# Sequential Variants of an Fv Against a DUF721 Domain Protein

The target is a DUF721 domain-containing protein from Saprospiraceae, and the binder is an antibody Fv made of a VH and a VL domain. Both the structures and the effects on binding described here are computed by a model, not measured. Each variant is compared with the reference, meaning the best design so far. Residues are numbered sequentially along each chain.

Target sequence: MKRNNDQPISEVLKAFSEQTAFKDKLAMKKIETVWLQLYSSLVKDHTTKIYVKQNKVSIYINSSVLKKELLLNKNKILDQMNANLKEFVIEELEFR

Starting design: VH: EVQLVESGGGLVQPGGSLRLSCAASGFTISDYQMDWVRQAPGKGLEWVADVIIFLSITIYNQRFKGRFTLSVDRSKNTLYLQMNSLRAEDTAVYYCARPGDGRPYIEYWGQGTLVTVSS VL: DIQMTQSPSSLSASVGDRVTITCKASQDIDDSLAWYQQKPGKAPKLLIYSADSLQTGVPSRFSGSGSGTDFTLTISSLQPEDFATYYCQQYLGRPLTFGQGTKVEIK

Computed backbone of the complex, before any changes:
Amino acid sequence: MKRNNDQPISEVLKAFSEQTAFKDKLAMKKIETVWLQLYSSLVKDHTTKIYVKQNKVSIYINSSVLKKELLLNKNKILDQMNANLKEFVIEELEFR
Amino acid sequence: EVQLVESGGGLVQPGGSLRLSCAASGFTISDYQMDWVRQAPGKGLEWVADVIIFLSITIYNQRFKGRFTLSVDRSKNTLYLQMNSLRAEDTAVYYCARPGDGRPYIEYWGQGTLVTVSS
Amino acid sequence: DIQMTQSPSSLSASVGDRVTITCKASQDIDDSLAWYQQKPGKAPKLLIYSADSLQTGVPSRFSGSGSGTDFTLTISSLQPEDFATYYCQQYLGRPLTFGQGTKVEIK
Repeated sequence: MKRNNDQPISEVLKAFSEQTAFKDKLAMKKIETVWLQLYSSLVKDHTTKIYVKQNKVSIYINSSVLKKELLLNKNKILDQMNANLKEFVIEELEFR
Repeated sequence: EVQLVESGGGLVQPGGSLRLSCAASGFTISDYQMDWVRQAPGKGLEWVADVIIFLSITIYNQRFKGRFTLSVDRSKNTLYLQMNSLRAEDTAVYYCARPGDGRPYIEYWGQGTLVTVSS
Repeated sequence: DIQMTQSPSSLSASVGDRVTITCKASQDIDDSLAWYQQKPGKAPKLLIYSADSLQTGVPSRFSGSGSGTDFTLTISSLQPEDFATYYCQQYLGRPLTFGQGTKVEIK
């Protein structure tokens, strides 16, 4: 509630959306770095897209064999990635 | 307590083969990445290979061009380095190593095992 | 491959001296750099990770700085137990690569 702010509700929502998009871009760069550090360029070479929206991260994998291994270990990967991200927490990780 | 104990080093002729072992204790290797790093006498450190065991991903330093192979025996909690077509320049102390929990950098090292390749 | 070049290759110093060792990466590695100490006949020991973060149990006289391509390990007041060889190592990608080492000797 904006009881101490004379901005219209639409202006506050736009400012929040722009800040959120900027934070998602910064998080995506750090997530790519941690992905490479932990799981090597071989795994990254099969990664076609990393999508970040707030605390949800989607990693697109172009190898069905690799995707199966990643899915079997999703919770471990989530924990390891979060251990190396200081200012961001992944709450939901998917492999598409 | 994390412990890594290498064995299997020794004297071998050029062109020969040798298998190094790394017995791990204090953790289950199938949950981790494991590395081999070598050091020629009086020289620096050189990364050989690693394996992310829980993903079944093995990466080799291409300098060794398929002469070295990693394998894992989960039941013995042991990592192996099979070295074939050995050359004099492969003479080194070979260290088994592991990153810290969830970290990309090595924290734990064994004491090493010496491989000498000589006529 | 990312090459790591250390300078100097060796140095002589006295107890109490400030020692500075540099490491240069052949490409931008952000802060993906570790420093190791190795004493003769022993395995390496991790000192610094993420370029400037001190590993648990390492004395505060050790510090690291830098990002991108240029990195520095500093020992603020050299102690007798610090005479060793120091290695930088990048961990941004495979192959993992080390600098050639810097031997710190008693003057």

The Fv sits mainly on helical surface of the target. In VH, Ile52, Phe54 and Leu55 of CDR-H2 gather around target Tyr39, with Phe54 and Leu55 reaching Asn73 and Leu55 also meeting Glu69 and Leu70. Asp31 of CDR-H1 pairs with target Lys76. In CDR-H3, Arg103 hydrogen-bonds near target Ala83 and Asn84, while Pro104 rests on Gln37 and Leu38. VL covers the neighbouring stretch from Leu36 to Ser40 through Ser32, Tyr91, Leu92 and Arg94.

## 1. VL D31E

The first variant carries the swap D31E in CDR-L1 of VL. In the reference, Asp31 makes only slight contact with target Lys30. With D31E, the binder is expected to bind about as tightly as before, so the reference stays as it is. Glu31 now lies lightly against target Lys86 instead. Both side chains are acidic and both neighbours are lysines, which probably explains why so little changes.

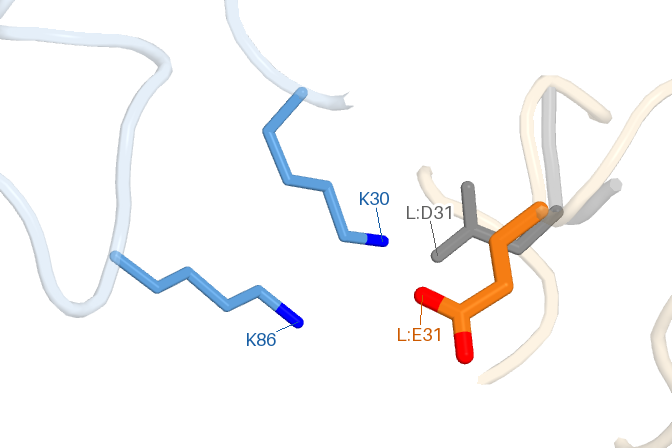
Close-up of VL D31E beside target Lys30 and Lys86, with the old side chain in gray, the new one in orange and the target's residues in blue. Dashes in these pictures mark polar contacts in a single prediction; the discussion ignores those that don't recur across predictions.

## 2. VL S32K

The next variant places lysine at the neighbouring CDR-L1 position, S32K. Ser32 hydrogen-bonds to target Gln37. There is reason to expect that S32K makes binding to the target much weaker, and the reference is kept. The model does not settle on a reliable position for Lys32, so its contacts cannot be read. A long, charged side chain is probably a poor replacement for a small polar one here.

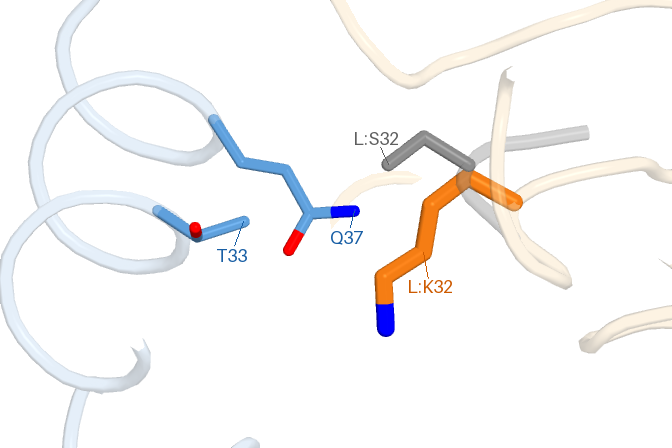
Close-up of VL S32K with target Thr33 and Gln37.

## 3. VH P104Y

In CDR-H3 of VH, P104Y replaces a proline that rests against target Gln37 and Leu38. Binding of this binder to the target, given P104Y, is predicted to drop sharply, and the reference does not change. The placement of Tyr104 is too uncertain to describe new contacts. Tyrosine is much bulkier than proline, so crowding is a plausible cause, though the model does not show it directly.

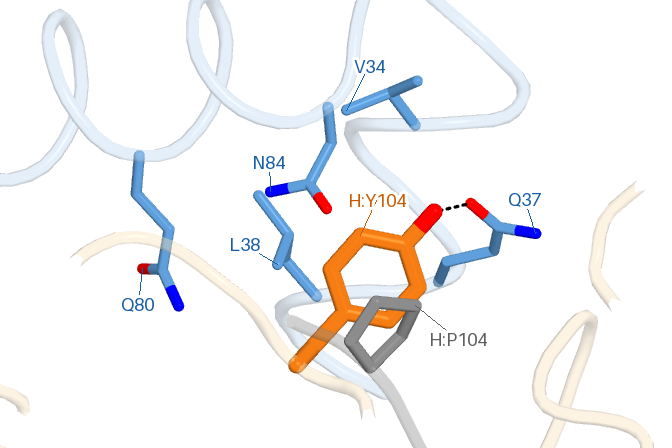
Close-up of VH P104Y with target Val34, Gln37, Leu38, Gln80 and Asn84.

## 4. VH G102E + VL L92Y

This variant joins two swaps, G102E in CDR-H3 of VH and L92Y in CDR-L3 of VL. Gly102 offers a backbone hydrogen bond to target Asn84, and Leu92 packs against target Leu36. Modelled in complex with the target, the double variant is seemingly a weaker binder, and the reference stands. Glu102 keeps the backbone bond and touches Asp79, Gln80 and Ala83, while Tyr92 moves its contact to Thr33. Like charges on Glu102 and target Asp79 may contribute, but the pair does not show which swap costs more.

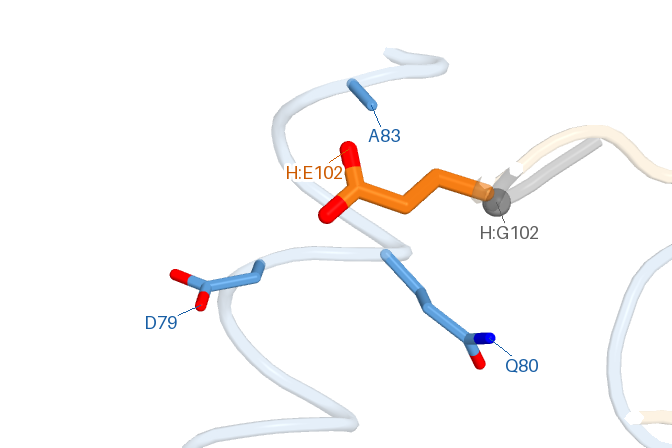
Close-up of VH G102E with target Asp79, Gln80 and Ala83.

## 5. VL D31E + VL G93I

Here D31E returns in VL, together with G93I in CDR-L3. Asp31 still makes only slight contact with target Lys30, and Gly93 has no lasting contact with the target. After D31E + G93I, the binder is predicted to show a plain gain in affinity over the running best, and both swaps enter the reference. Ile93 packs on target Leu36, whereas Glu31 holds no steady contact. Since D31E alone is close to neutral in this same background, the gain probably rests mostly on the new greasy contact of Ile93.

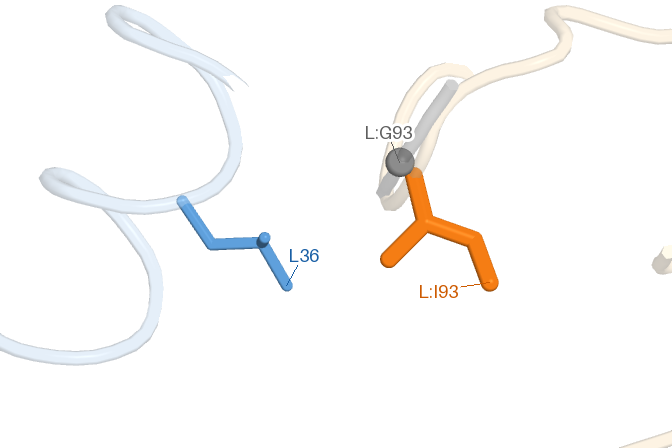
Close-up of VL G93I with target Leu36.

## 6. VH G102L

Position 102 of VH comes up again, now as G102L on its own. As before, Gly102 contributes a backbone hydrogen bond to target Asn84 and has no side chain to add. With G102L, the binder is expected to bind plainly more tightly, and Leu102 joins the reference. The backbone bond remains, and the leucine side chain also packs against Asp79, Gln80 and Ala83. The added contact, made without a negative charge beside Asp79, is the likely reason.

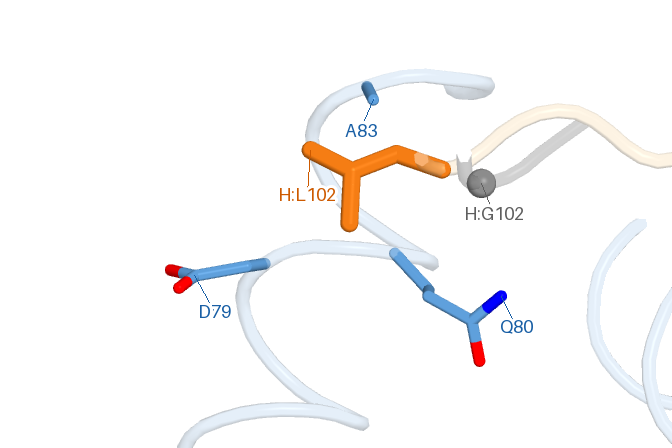
Close-up of VH G102L with target Asp79, Gln80 and Ala83.

## 7. VL R94Y

In CDR-L3 of VL, R94Y replaces an arginine whose side chain hydrogen-bonds to the backbone of target Gln37 and Leu38 and packs on Ser40. There is reason to expect that R94Y makes binding to the target much weaker, so the reference keeps Arg94. Tyr94 still packs on Ser40, but both hydrogen bonds are gone. Their loss is the likeliest cause.

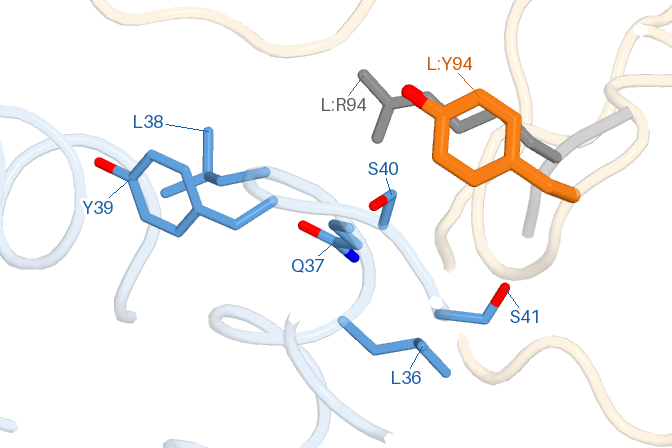
Close-up of VL R94Y with target Leu36, Gln37, Leu38, Tyr39, Ser40 and Ser41.

## 8. VL L92N

The swap L92N falls in the same loop. In the current reference, Leu92 lies lightly against target Thr33, Leu36 and Gln37. Binding of this binder to the target, given L92N, is predicted to fall steeply, and the reference is retained. Asn92 grazes the same three residues, so the contacts alone do not explain so large a loss. Putting a polar side chain in place of a greasy one near Leu36 may be part of it.

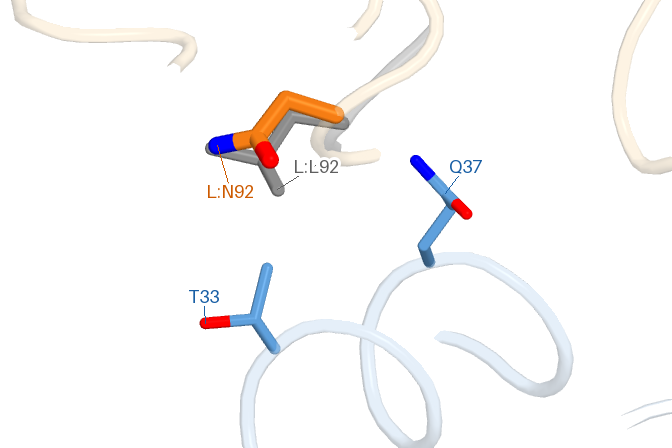
Close-up of VL L92N with target Thr33 and Gln37.

## 9. VH L55R

In CDR-H2 of VH, L55R changes a leucine that packs against target Tyr39, Glu69, Leu70 and Asn73. Modelled in complex with the target, the L55R variant is seemingly a far weaker binder, and the reference stays put. No trustworthy placement emerges for Arg55. A long, charged side chain probably suits this partly greasy site poorly, even with Glu69 close by.

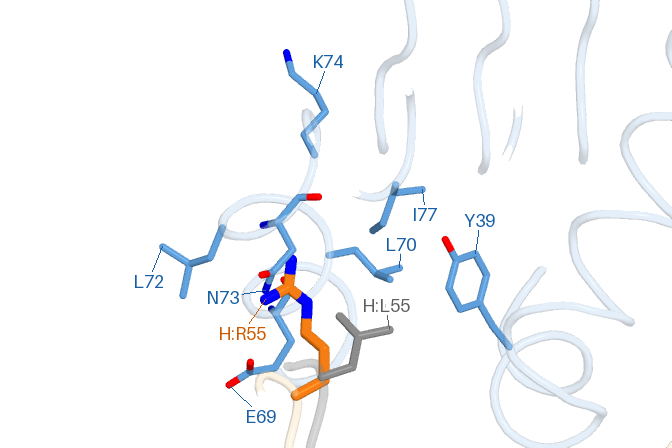
Close-up of VH L55R, laid onto the earlier design's pose, with target Tyr39, Glu69, Leu70, Leu72, Asn73, Lys74 and Ile77.

## 10. VH I52L

Also in CDR-H2, I52L exchanges one greasy residue for another of the same size. Ile52 packs on target Tyr39. After I52L, the binder is predicted to show a large loss in affinity relative to the running best, and Ile52 remains in the reference. Leu52 still packs on Tyr39. Elsewhere, VH Ile59 loses its contact with Ser40 and VL Glu31 its salt bridge with Lys86, while VL Ser32 gains packing on Gln37. These shifts may contribute, but the direct contact does not explain the result.

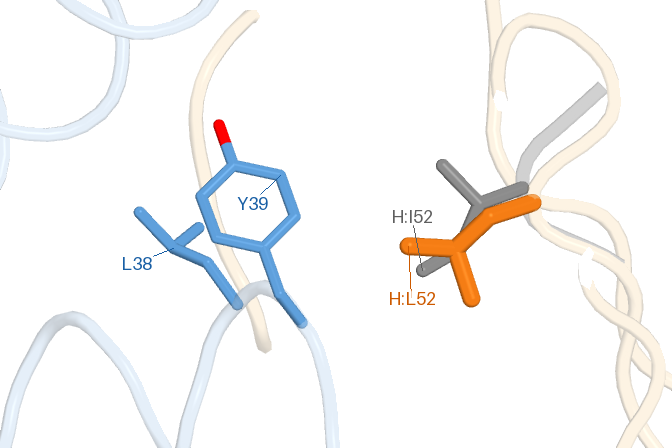
Close-up of VH I52L with target Leu38 and Tyr39.

## 11. VL Y91S

The swap Y91S, in CDR-L3 of VL, concerns a tyrosine that only grazes target Gln37 in the current reference. With Y91S, the binder is expected to bind plainly more tightly, and Ser91 is carried forward. The serine touches Gln37 just as lightly. The differences lie in VH: Phe54 packs on Tyr39, Ile57 on Leu42, and Tyr105 hydrogen-bonds to Gln37, while Leu55 loses Asn73 and Arg103 its bond to the backbone of Ala83. The smaller side chain may allow this resettling, though that is only an inference.

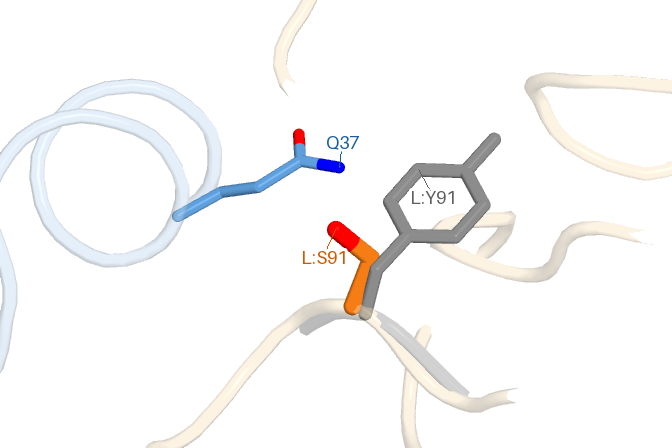
Close-up of VL Y91S with target Gln37.

## 12. VH L102G + VH Y105F

Two CDR-H3 swaps in VH come together, L102G and Y105F. Leu102 packs on target Asp79, Gln80 and Ala83 and has a backbone hydrogen bond to Asn84, while Tyr105 hydrogen-bonds to Gln37. There is reason to expect that L102G + Y105F makes binding to the target plainly weaker, and neither swap is kept. Gly102 retains only the backbone bond, and Phe105 merely brushes Gln37. Lost packing and a lost hydrogen bond both fit the result, but their shares cannot be separated.

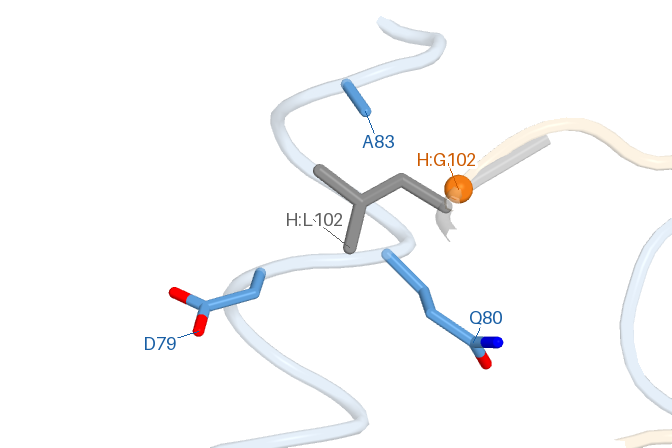
Close-up of VH L102G with target Asp79, Gln80 and Ala83.

## 13. VH F54M

In CDR-H2 of VH, F54M replaces a phenylalanine that packs on target Tyr39, Asn73 and Lys76 and makes a backbone hydrogen bond to Asn73. Binding of this binder to the target, given F54M, is predicted to drop heavily, so Phe54 stays in the reference. Met54 packs on the same three residues, but the backbone bond disappears. That loss, together with the loss of the aromatic ring, is a likely cause.

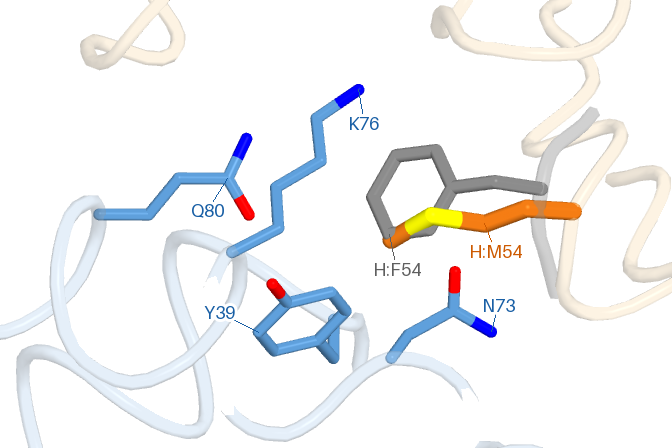
Close-up of VH F54M with target Tyr39, Asn73, Lys76 and Gln80.

## 14. VL R94L

Position 94 of VL is changed again, this time by R94L. Arg94 now hydrogen-bonds through its side chain to the backbone of target Gln37 and packs on Ser40. Modelled in complex with the target, the R94L variant is seemingly a much weaker binder, and the reference holds. Leu94 keeps the Ser40 contact but cannot replace the hydrogen bond, and VL Leu92 also loses its packing on Gln37. The missing hydrogen bond is again the likely reason, as with tyrosine.

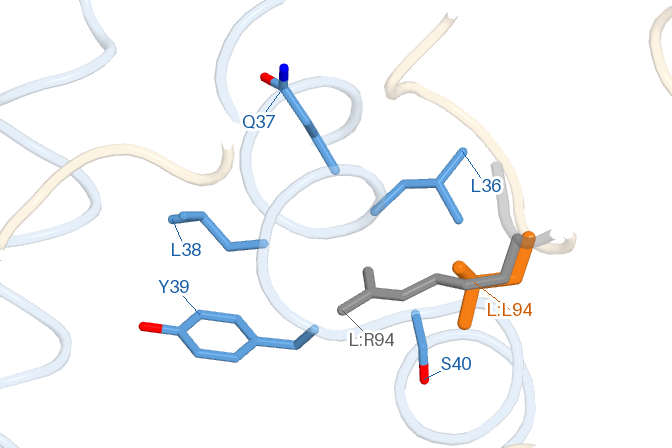
Close-up of VL R94L with target Leu36, Gln37, Leu38, Tyr39 and Ser40.

## 15. VH F54H + VH D101H

This variant combines F54H in CDR-H2 with D101H in CDR-H3, both in VH. Phe54 has the contacts described above, and Asp101 lies lightly against target Gln80. After F54H + D101H, the binder is predicted to show a large loss in affinity relative to the running best, and the reference is unchanged. His54 still packs on Asn73 and Lys76 but loses Tyr39 and the backbone bond to Asn73; His101 has no steady contact. The losses at position 54 probably matter, though the double swap leaves the part of D101H open.

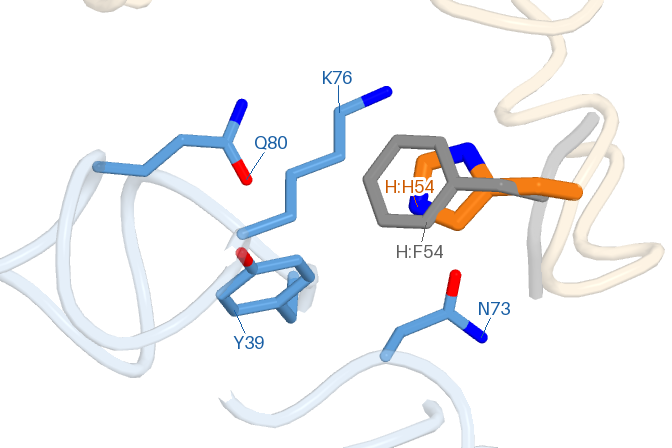
Close-up of VH F54H with target Tyr39, Asn73, Lys76 and Gln80.

## The final design

The best design overall is the reference as it now stands, with G102L in VH and D31E, Y91S and G93I in VL. It is predicted to bind far more tightly than the starting design.

Final design: VH: EVQLVESGGGLVQPGGSLRLSCAASGFTISDYQMDWVRQAPGKGLEWVADVIIFLSITIYNQRFKGRFTLSVDRSKNTLYLQMNSLRAEDTAVYYCARPGDLRPYIEYWGQGTLVTVSS VL: DIQMTQSPSSLSASVGDRVTITCKASQDIDESLAWYQQKPGKAPKLLIYSADSLQTGVPSRFSGSGSGTDFTLTISSLQPEDFATYYCQQSLIRPLTFGQGTKVEIK

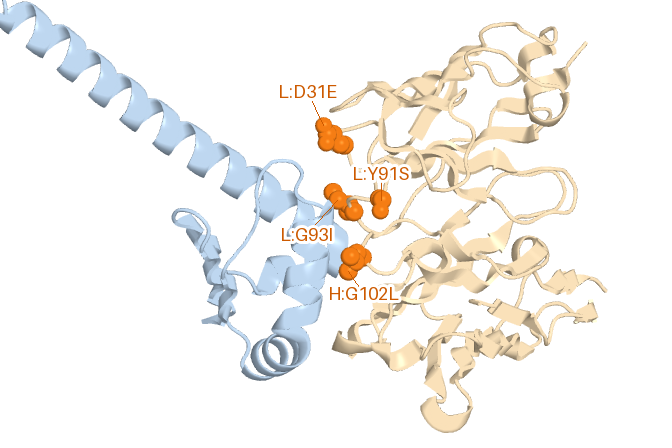
The whole final complex, with the target in pale blue, the binder in pale orange and the side chains that differ from the start as orange spheres.

## What this target wants from a binder

The predictions favor a greasy CDR-H2 in VH set against target Tyr39, Leu70 and Asn73. Ile52, Phe54 and Leu55 each appear hard to replace: even leucine at 52 or methionine at 54 is costly, and arginine at 55 more plainly mismatched in character. In CDR-H3, position 102 favors leucine, which packs by Asp79, Gln80 and Ala83; glutamate there is best avoided, though it was tried only alongside another swap. Pro104 favors staying compact against Gln37 and Leu38.

In VL, position 94 favors arginine, whose side chain bonds to the target's backbone where tyrosine and leucine do not. Position 93 favors isoleucine against Leu36, and position 92 favors leucine over asparagine, with tyrosine unresolved. Small serines suit positions 32 and 91, and lysine at 32 is to be avoided. Acidic residues facing target Lys30, Lys76 and Lys86 fit by charge, but no variant removes one of those charges, so their worth remains an inference.